The surface this binder covered was a short stretch of helix and the neighboring strands of TapY2, a type IVa secretion system protein from Shewanella. It was a mixed patch, with alanine, valine and leucine side chains lying among polar and charged ones. The binder was an antibody Fv, made of the variable domains of a heavy chain (HC) and a light chain (LC).

Target sequence: MKLLPLFIVGLTFSITAYGDELPITYKCFIETQHGADIANFSWLENDLVKEQAAILTQDVSTMTGKRGVVRHIDECVKLDQKFKSKIANKIDQEITQ

Starting design: VH: QVQLLESGAELARPGASVKLSCKASGYTFSRYVMQWVRQRPGQGLEWIGAIVPYLGYARYSQKFKGKATLTADTSSSTASMQLSSLASEDSAVYYCARDSPDESYWGQGTSVTVSS VL: DIQMTQSPSSLSASLGGKVTITCKANQDISNRLAWYQHKPGKGPRLLIYYASNLASGISSRFSGSGSGRDYSFSISNLEPEDAATYYCLQRYREPLTFGGGTKLEIK

Predicted complex (target, then binder):
Amino acid sequence: MKLLPLFIVGLTFSITAYGDELPITYKCFIETQHGADIANFSWLENDLVKEQAAILTQDVSTMTGKRGVVRHIDECVKLDQKFKSKIANKIDQEITQ
Amino acid sequence: QVQLLESGAELARPGASVKLSCKASGYTFSRYVMQWVRQRPGQGLEWIGAIVPYLGYARYSQKFKGKATLTADTSSSTASMQLSSLASEDSAVYYCARDSPDESYWGQGTSVTVSS
Amino acid sequence: DIQMTQSPSSLSASLGGKVTITCKANQDISNRLAWYQHKPGKGPRLLIYYASNLASGISSRFSGSGSGRDYSFSISNLEPEDAATYYCLQRYREPLTFGGGTKLEIK
Repeated sequence: MKLLPLFIVGLTFSITAYGDELPITYKCFIETQHGADIANFSWLENDLVKEQAAILTQDVSTMTGKRGVVRHIDECVKLDQKFKSKIANKIDQEITQ
Repeated sequence: QVQLLESGAELARPGASVKLSCKASGYTFSRYVMQWVRQRPGQGLEWIGAIVPYLGYARYSQKFKGKATLTADTSSSTASMQLSSLASEDSAVYYCARDSPDESYWGQGTSVTVSS
Repeated sequence: DIQMTQSPSSLSASLGGKVTITCKANQDISNRLAWYQHKPGKGPRLLIYYASNLASGISSRFSGSGSGRDYSFSISNLEPEDAATYYCLQRYREPLTFGGGTKLEIK
């Protein structure tokens, strides 16, 4: 059965997706000394809490082009998702123009 | 206006524990890191650690692991530090601070005196 | 841990004069350096961040400079209210570490 090995191999990869975690791009709505902004980060999903804590009170490159101190984080979502905040989604839309 | 009001002076015996509190007002408490710093008599400032109330996540200087425990109660806007197994070297003024690179707000300090 | 060596440990200066305090890190801290003023009975007060930026509401009599491992802080036109202990703080890597402090007396 020549077609069965290919189907089993494809299904096996889907079923056996071991903890081979690749970083996910997150976009975070933050408050900086220059105002509200968005910054992107590449993090393992399991490290989301630790990584958010690590950027607080640090400076980062933001999507509006200025380096900013992360005074607080309002929300981080995956790159292909929308924020809950209308203001955050408006800024996000302006960046993607 | 941002204000941090720390609890009153503590007098403790060796081996006891104390819990210091820091009541925040004038900002959204859960969103900002709270730092803890001490100053022993005749010495400089030492960083103890920080807590992120939003994340429920605390970090410590290695020197203070097992000595200090940081917690935050967002419903009362209060950060707390418990100091355990007190010894004479723990006698100091302890500060809480909403302290970032460009903005800094500090409590007035809490004196802890450990005496036999 | 990153060590900050602050000099001098104390100094005395006249009203209207100028003083300079230095901090040296044992590794590059990429300008993640702050300067604080501390008076007895009060919490520390942020003066300078990122080595050279004035914090909001701080007099331009205070200034900071430096890069890499070597940083300086100056107060010009000294006033009586400047009598305090001054600390540098590195924010490049946790644990955050202060310099040993400089006690300034105004004569």

Every structure and outcome here came from computer modelling, and none was confirmed by experiment. Binder residues carry an HC or LC label, and numbering runs sequentially along each chain, without a standard antibody scheme.

In the starting model, HC Val52, Leu55 and Tyr57 lay against the target's helix, while HC Arg31, Tyr32, Asp102 and Glu103 met the strand carrying target Arg71 and His72. LC Arg32 and Tyr50 reached target Asp59. A script chose the substitutions, applying them each time to the best design so far, called the working design.

HC Glu103 to Pro was likely a large setback. The glutamate, in the third HC binding loop, had rested against target Arg71 and formed a salt bridge with it. With proline there, the binder could not be placed reliably. Proline removes the charge and restricts the backbone, and either change might have unsettled the loop.

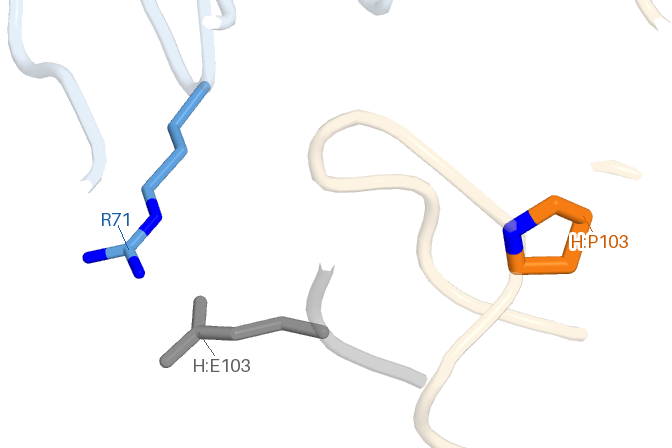
HC Glu103 to Pro is laid onto the earlier design's pose beside target Arg71, with the old side chain gray, the new one orange and the target blue. The close-ups each come from a single predicted structure, whose polar contacts are dashed; the description keeps to bonds found in a majority of the models.

Checked in silico, HC Leu55 to Met looked like a wash. The leucine, in the second HC loop, had leaned on target Gln52 and Ala53 in the helix. Methionine kept that contact and also reached target Val49. One nonpolar side chain apparently stood in for another, but the extra reach brought no clear gain, so leucine stayed.

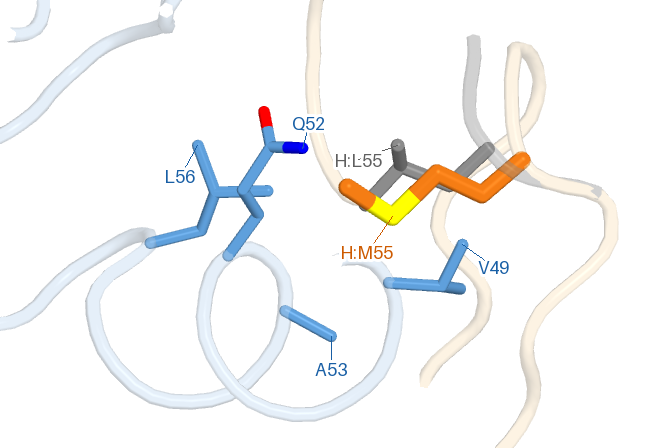
HC Leu55 to Met is shown with target Val49, Gln52, Ala53 and Leu56.

With HC Tyr57 to Met and LC Tyr50 to Lys engineered in, the target was predicted to find this binder a looser partner. The methionine kept the tyrosine's contact with target Ala53 but lost Val49. The lysine traded a hydrogen bond to target Asp59 for a salt bridge and let go of target Val69. Meanwhile, LC Arg32 lost its own bridge to that aspartate, and HC Val52 and Ser100 lost some packing. Either missing ring could have been responsible.

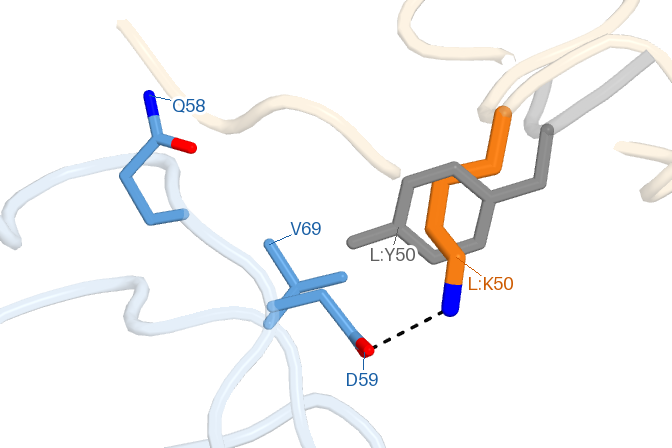
LC Tyr50 to Lys is shown with target Gln58, Asp59 and Val69.

When it came to HC Tyr32 to Val together with LC Arg32 to Asp, predicted binding got much worse. The tyrosine had covered target Arg71 and His72 and hydrogen bonded to the histidine. The arginine had paired with target Asp59, though it also sat near the like charge of target Arg67. No trustworthy complex emerged, so the cost of losing the ring could not be separated from that of reversing the charge.

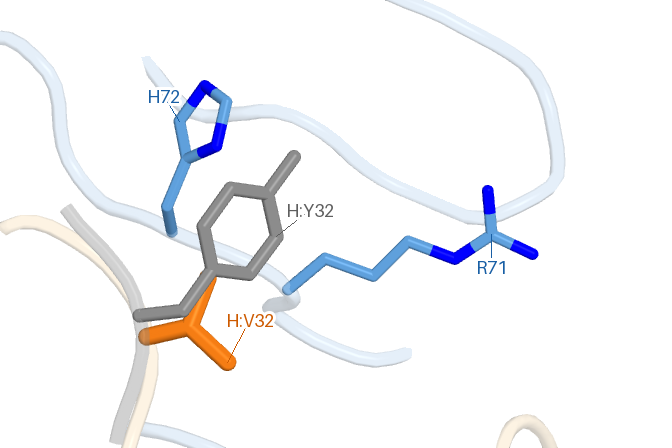
HC Tyr32 to Val is shown with target Arg71 and His72.

Let's talk about HC Leu55 to Asn. It hurt predicted binding. Leucine's fit against target Gln52 and Ala53 gave way to an uncertain placement of the binder. Asparagine is close to leucine in size but polar, and since methionine had been tolerated, this spot seemed to prefer a greasy side chain.

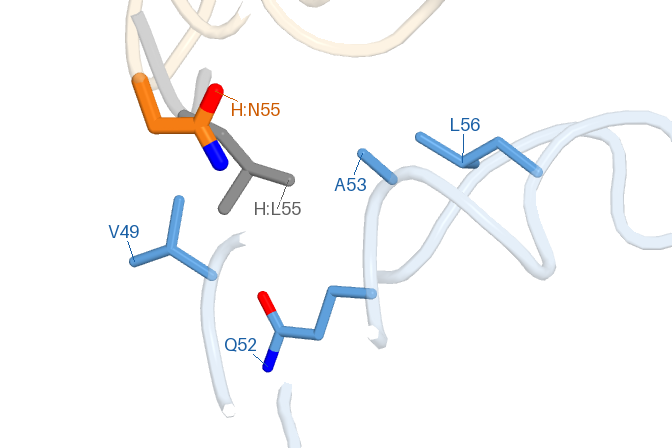
HC Leu55 to Asn is shown with target Val49, Gln52, Ala53 and Leu56.

HC Glu103 to Trp was likely a major step backward. A bulky, neutral ring replaced an acidic partner of target Arg71, and the model no longer settled on a binding arrangement. Together with the proline result, this suggested that the position needed an acid, or at least a modest polar side chain.

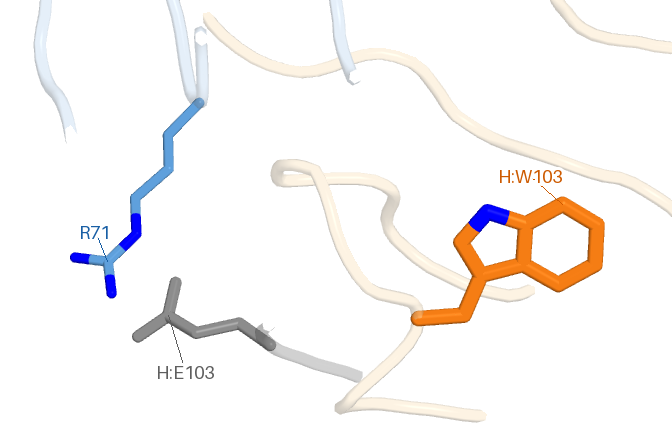
HC Glu103 to Trp is laid onto the earlier design's pose beside target Arg71.

Tested computationally, HC Pro101 to Asp with LC Arg91 to His looked like a severe downgrade. The proline had sat against target Thr57 and Val69, while the arginine had only grazed target Thr57 and Gln58. An acid might have been unwelcome beside the valine, but with paired substitutions and no dependable structure, that remained a guess.

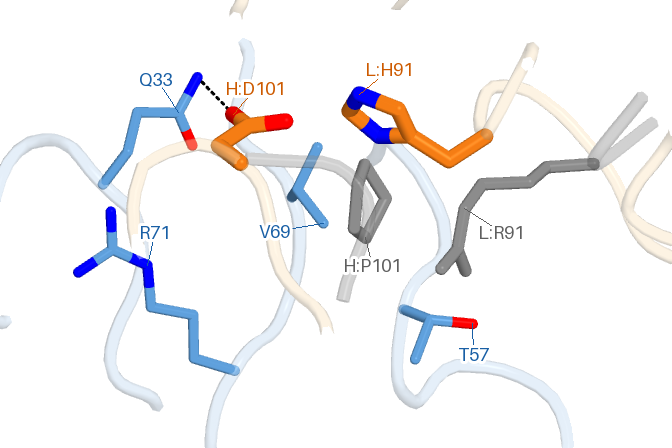
HC Pro101 to Asp and LC Arg91 to His are shown with target Gln33, Thr57, Val69 and Arg71.

With HC Leu55 to Glu built in, the binder was expected to be a far looser partner. Leucine had packed against target Gln52 and Ala53, whereas the glutamate design found no convincing fit. Burying a charge generally costs more than burying a neutral amide, which could explain why it fared even worse than asparagine.

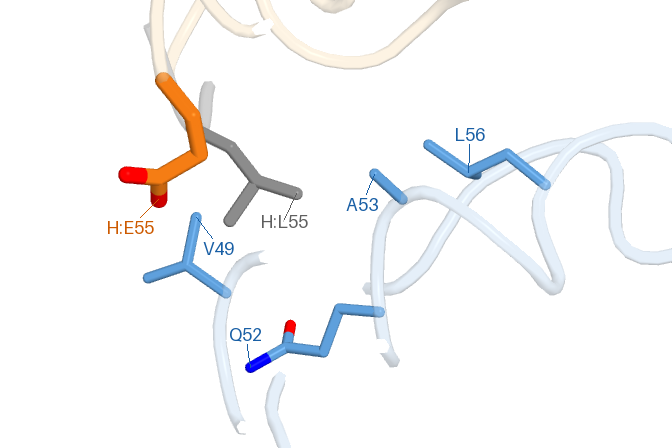
HC Leu55 to Glu is shown with target Val49, Gln52, Ala53 and Leu56.

As for HC Tyr57 to Lys, modelled binding got worse. Tyrosine had spanned target Val49 and Ala53, a helical turn apart, but lysine touched only Val49. Methionine had earlier reached only Ala53, so the broad ring seemed better able to cover this face than either flexible chain.

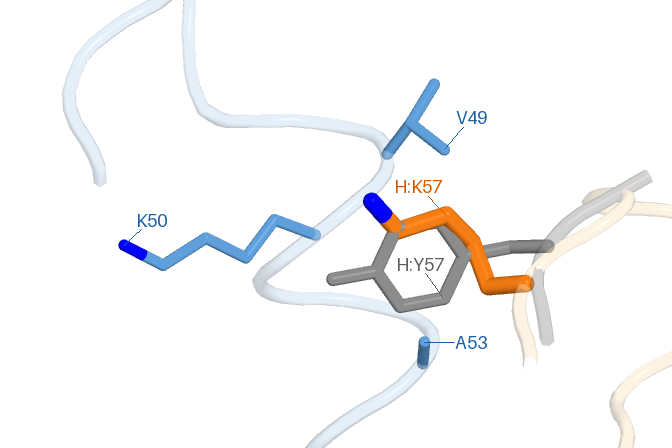
HC Tyr57 to Lys is shown with target Val49, Lys50 and Ala53.

Consider HC Glu103 to Asp. It left predicted binding about the same. The shorter acid still lay against target Arg71 but no longer formed the salt bridge. That particular bond therefore seemed dispensable, perhaps as long as a negative charge remained nearby. The working design kept its glutamate.

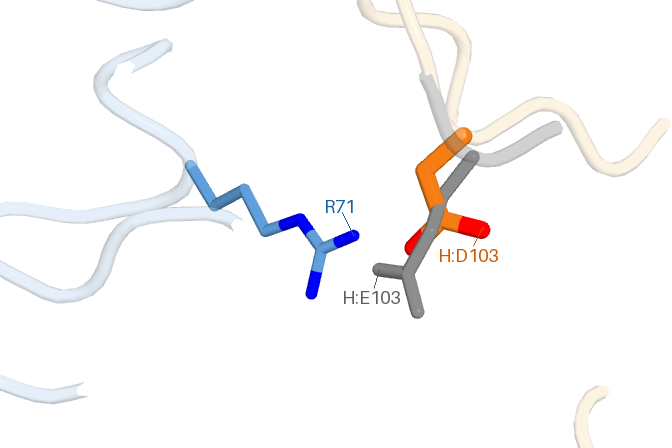
HC Glu103 to Asp is shown with target Arg71.

HC Asp102 to Lys was likely a serious setback. The aspartate had formed a salt bridge with target Arg71, and after the swap the binder's position became unreliable. The simplest reading was that an attraction had turned into repulsion between positive charges.

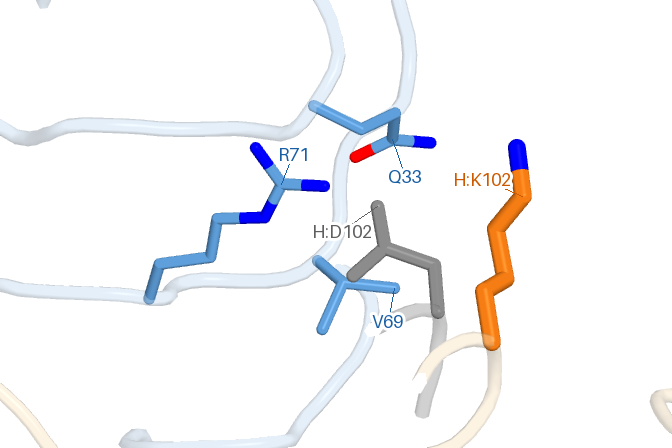
HC Asp102 to Lys is shown with target Gln33, Val69 and Arg71.

In silico, LC Arg91 to Lys looked like a downgrade. Where arginine had merely brushed target Thr57 and Gln58, the lysine made a backbone hydrogen bond to Gln58. However, HC Val33 and Ser100 lost their packing against target Thr57, hinting that a swap preserving charge could still shift the other chain. The starting sequence remained the working design.

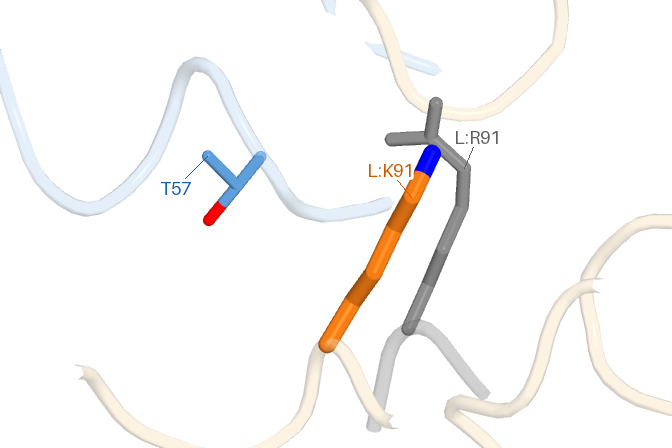
LC Arg91 to Lys is shown with target Thr57.

With HC Pro101 to Gly engineered in, the target was predicted to find the binder a far tighter partner. Proline had pressed on target Thr57 and Val69, which glycine hardly reached, but the surroundings rearranged. HC Ser100 moved from target Thr57 to Arg71, LC Arg32 gained a hydrogen bond to target Gln58, and LC Tyr49 replaced LC Tyr50 against target Val69. A more flexible loop plausibly let these neighbors settle into better positions. This became the working design.

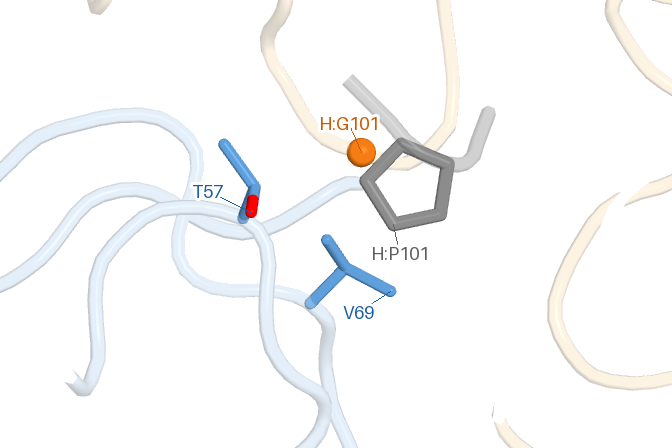
HC Pro101 to Gly is shown with target Thr57 and Val69.

When it came to HC Asp102 to Gly, computed binding got much worse. The aspartate had both packed against target Arg71 and paired with its charge, while glycine made only glancing contact. LC Arg32 also lost its bond to target Gln58. New contacts, including a backbone hydrogen bond from HC Gly101 to target Arg71, apparently could not make up for the acid.

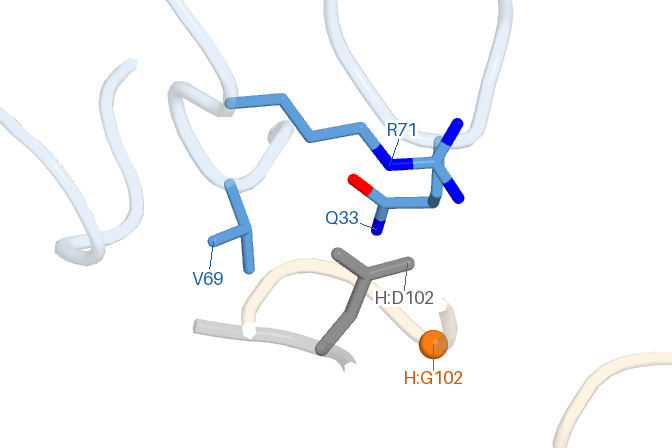
HC Asp102 to Gly is shown with target Gln33, Val69 and Arg71.

Let's turn to HC Val33 to Ile combined with HC Asp102 to Gly. The pair badly hurt predicted binding. Isoleucine kept valine's contact with target Leu56 but lost Thr57, and the glycine had no lasting hold on the target, leaving the aspartate's salt bridge broken. Since that glycine had been very costly alone, this design said little about isoleucine except that it offered no rescue.

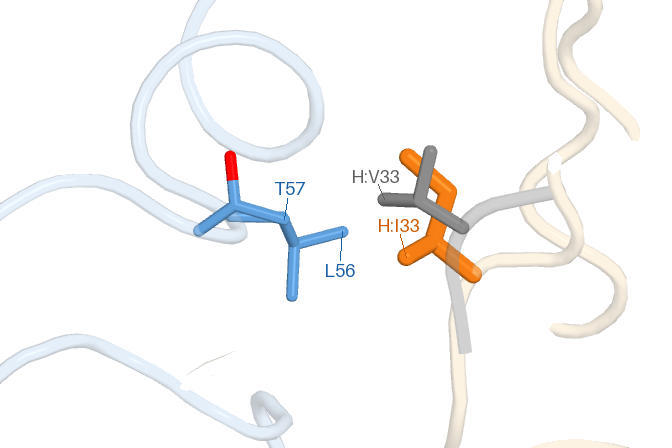
HC Val33 to Ile is shown with target Leu56 and Thr57.

HC Ser100 to Ile was likely an improvement. Both residues lay against target Arg71, but isoleucine offers more nonpolar surface to an arginine's long side chain. Farther away, HC Arg31 gained a salt bridge with target Glu31 and hydrogen bonds to target His72. HC Val33 came off target Leu56 and Thr57, and LC Arg91 lost a hydrogen bond to that threonine. The benefit could have come from local packing or from this wider shift. Isoleucine joined HC Gly101 in the working design.

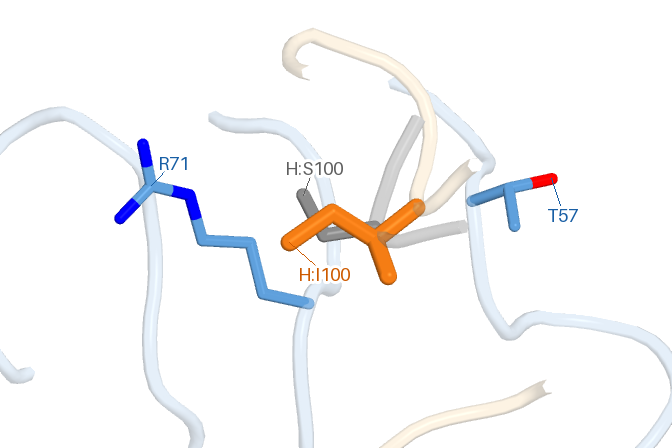
HC Ser100 to Ile is shown with target Thr57 and Arg71.

Checked by computation, LC Arg32 to Lys looked like an even trade. Lysine kept the hydrogen bond to target Gln58 but lost arginine's packing there and its bond to the backbone of target Asp59. LC Arg91 regained contact with target Thr57, which may have compensated. The substitution was not carried forward.

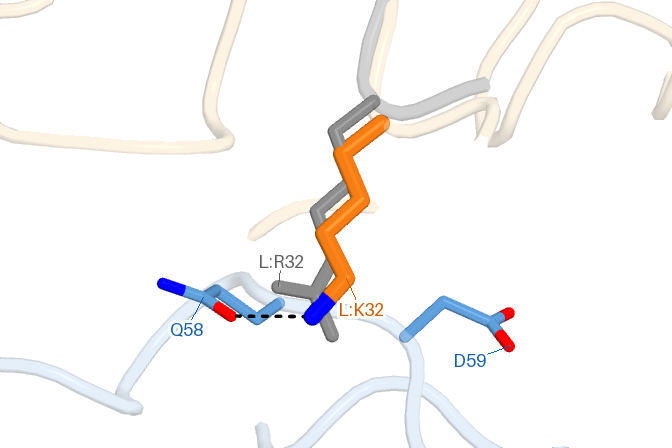
LC Arg32 to Lys is shown with target Gln58 and Asp59.

With HC Arg59 to Leu and LC Arg32 to Glu built in, the binder was expected to be a tighter partner. Leucine stayed against target Ala53, giving up arginine's hydrogen bond to its backbone. Glutamate kept the packing on target Gln58 and the bond to the backbone of target Asp59, but lost the hydrogen bond to Gln58. Elsewhere, HC Val52 gained contact with target Ala53, HC Glu103 formed a salt bridge with target Arg71, and LC Tyr92 made a backbone hydrogen bond to target Gln58. Leucine may have suited the nonpolar helix face, and glutamate the nearby positive charge of target Arg67, but neither was tested alone. Both were kept.

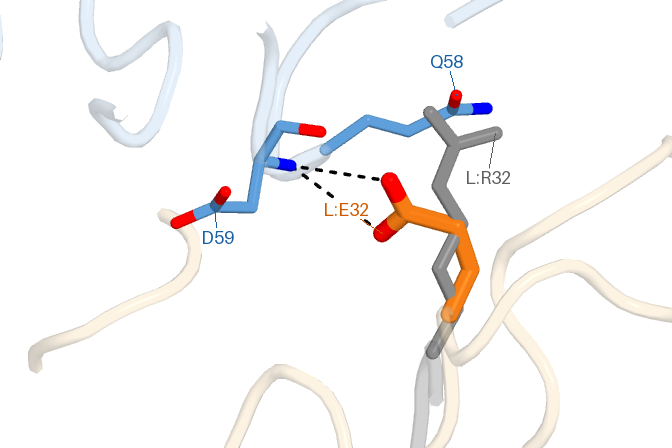
LC Arg32 to Glu is shown with target Gln58 and Asp59.

That design was the best overall, with a confidently modelled interface and far better predicted binding than the start. It carried HC Arg59 to Leu, HC Ser100 to Ile, HC Pro101 to Gly and LC Arg32 to Glu.

Final design: VH: QVQLLESGAELARPGASVKLSCKASGYTFSRYVMQWVRQRPGQGLEWIGAIVPYLGYALYSQKFKGKATLTADTSSSTASMQLSSLASEDSAVYYCARDIGDESYWGQGTSVTVSS VL: DIQMTQSPSSLSASLGGKVTITCKANQDISNELAWYQHKPGKGPRLLIYYASNLASGISSRFSGSGSGRDYSFSISNLEPEDAATYYCLQRYREPLTFGGGTKLEIK

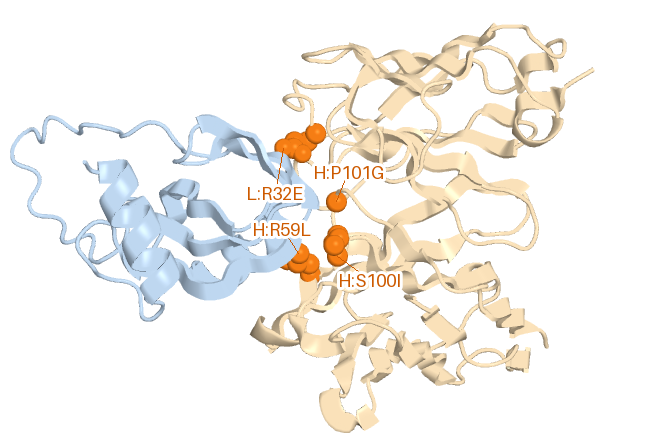
The whole final complex is shown with the target pale blue, the binder pale orange and the side chains that differ from the start as orange spheres.

Above all, the predictions favored a third HC loop arranged around target Arg71, with isoleucine at HC 100, flexible glycine at HC 101, aspartate at HC 102 and either acid at HC 103. On the helix around target Ala53, they favored nonpolar cover from leucine or methionine at HC 55 and a tyrosine ring at HC 57. HC Arg31 and Tyr32 held the region around target Glu31 and His72, and LC Tyr50 lay against target Asp59 and Arg67, although no design isolated their contributions. Leucine at HC 59 and glutamate at LC 32 were favored as a pair, so a positive charge at LC 32 did not appear necessary.

The changes to avoid, by these predictions, were removing either acid beside target Arg71, putting a polar or charged side chain at HC 55, and swapping LC Arg91 for lysine. Every design that gave up an interface tyrosine was also predicted to bind more weakly, which argued for leaving those rings in place.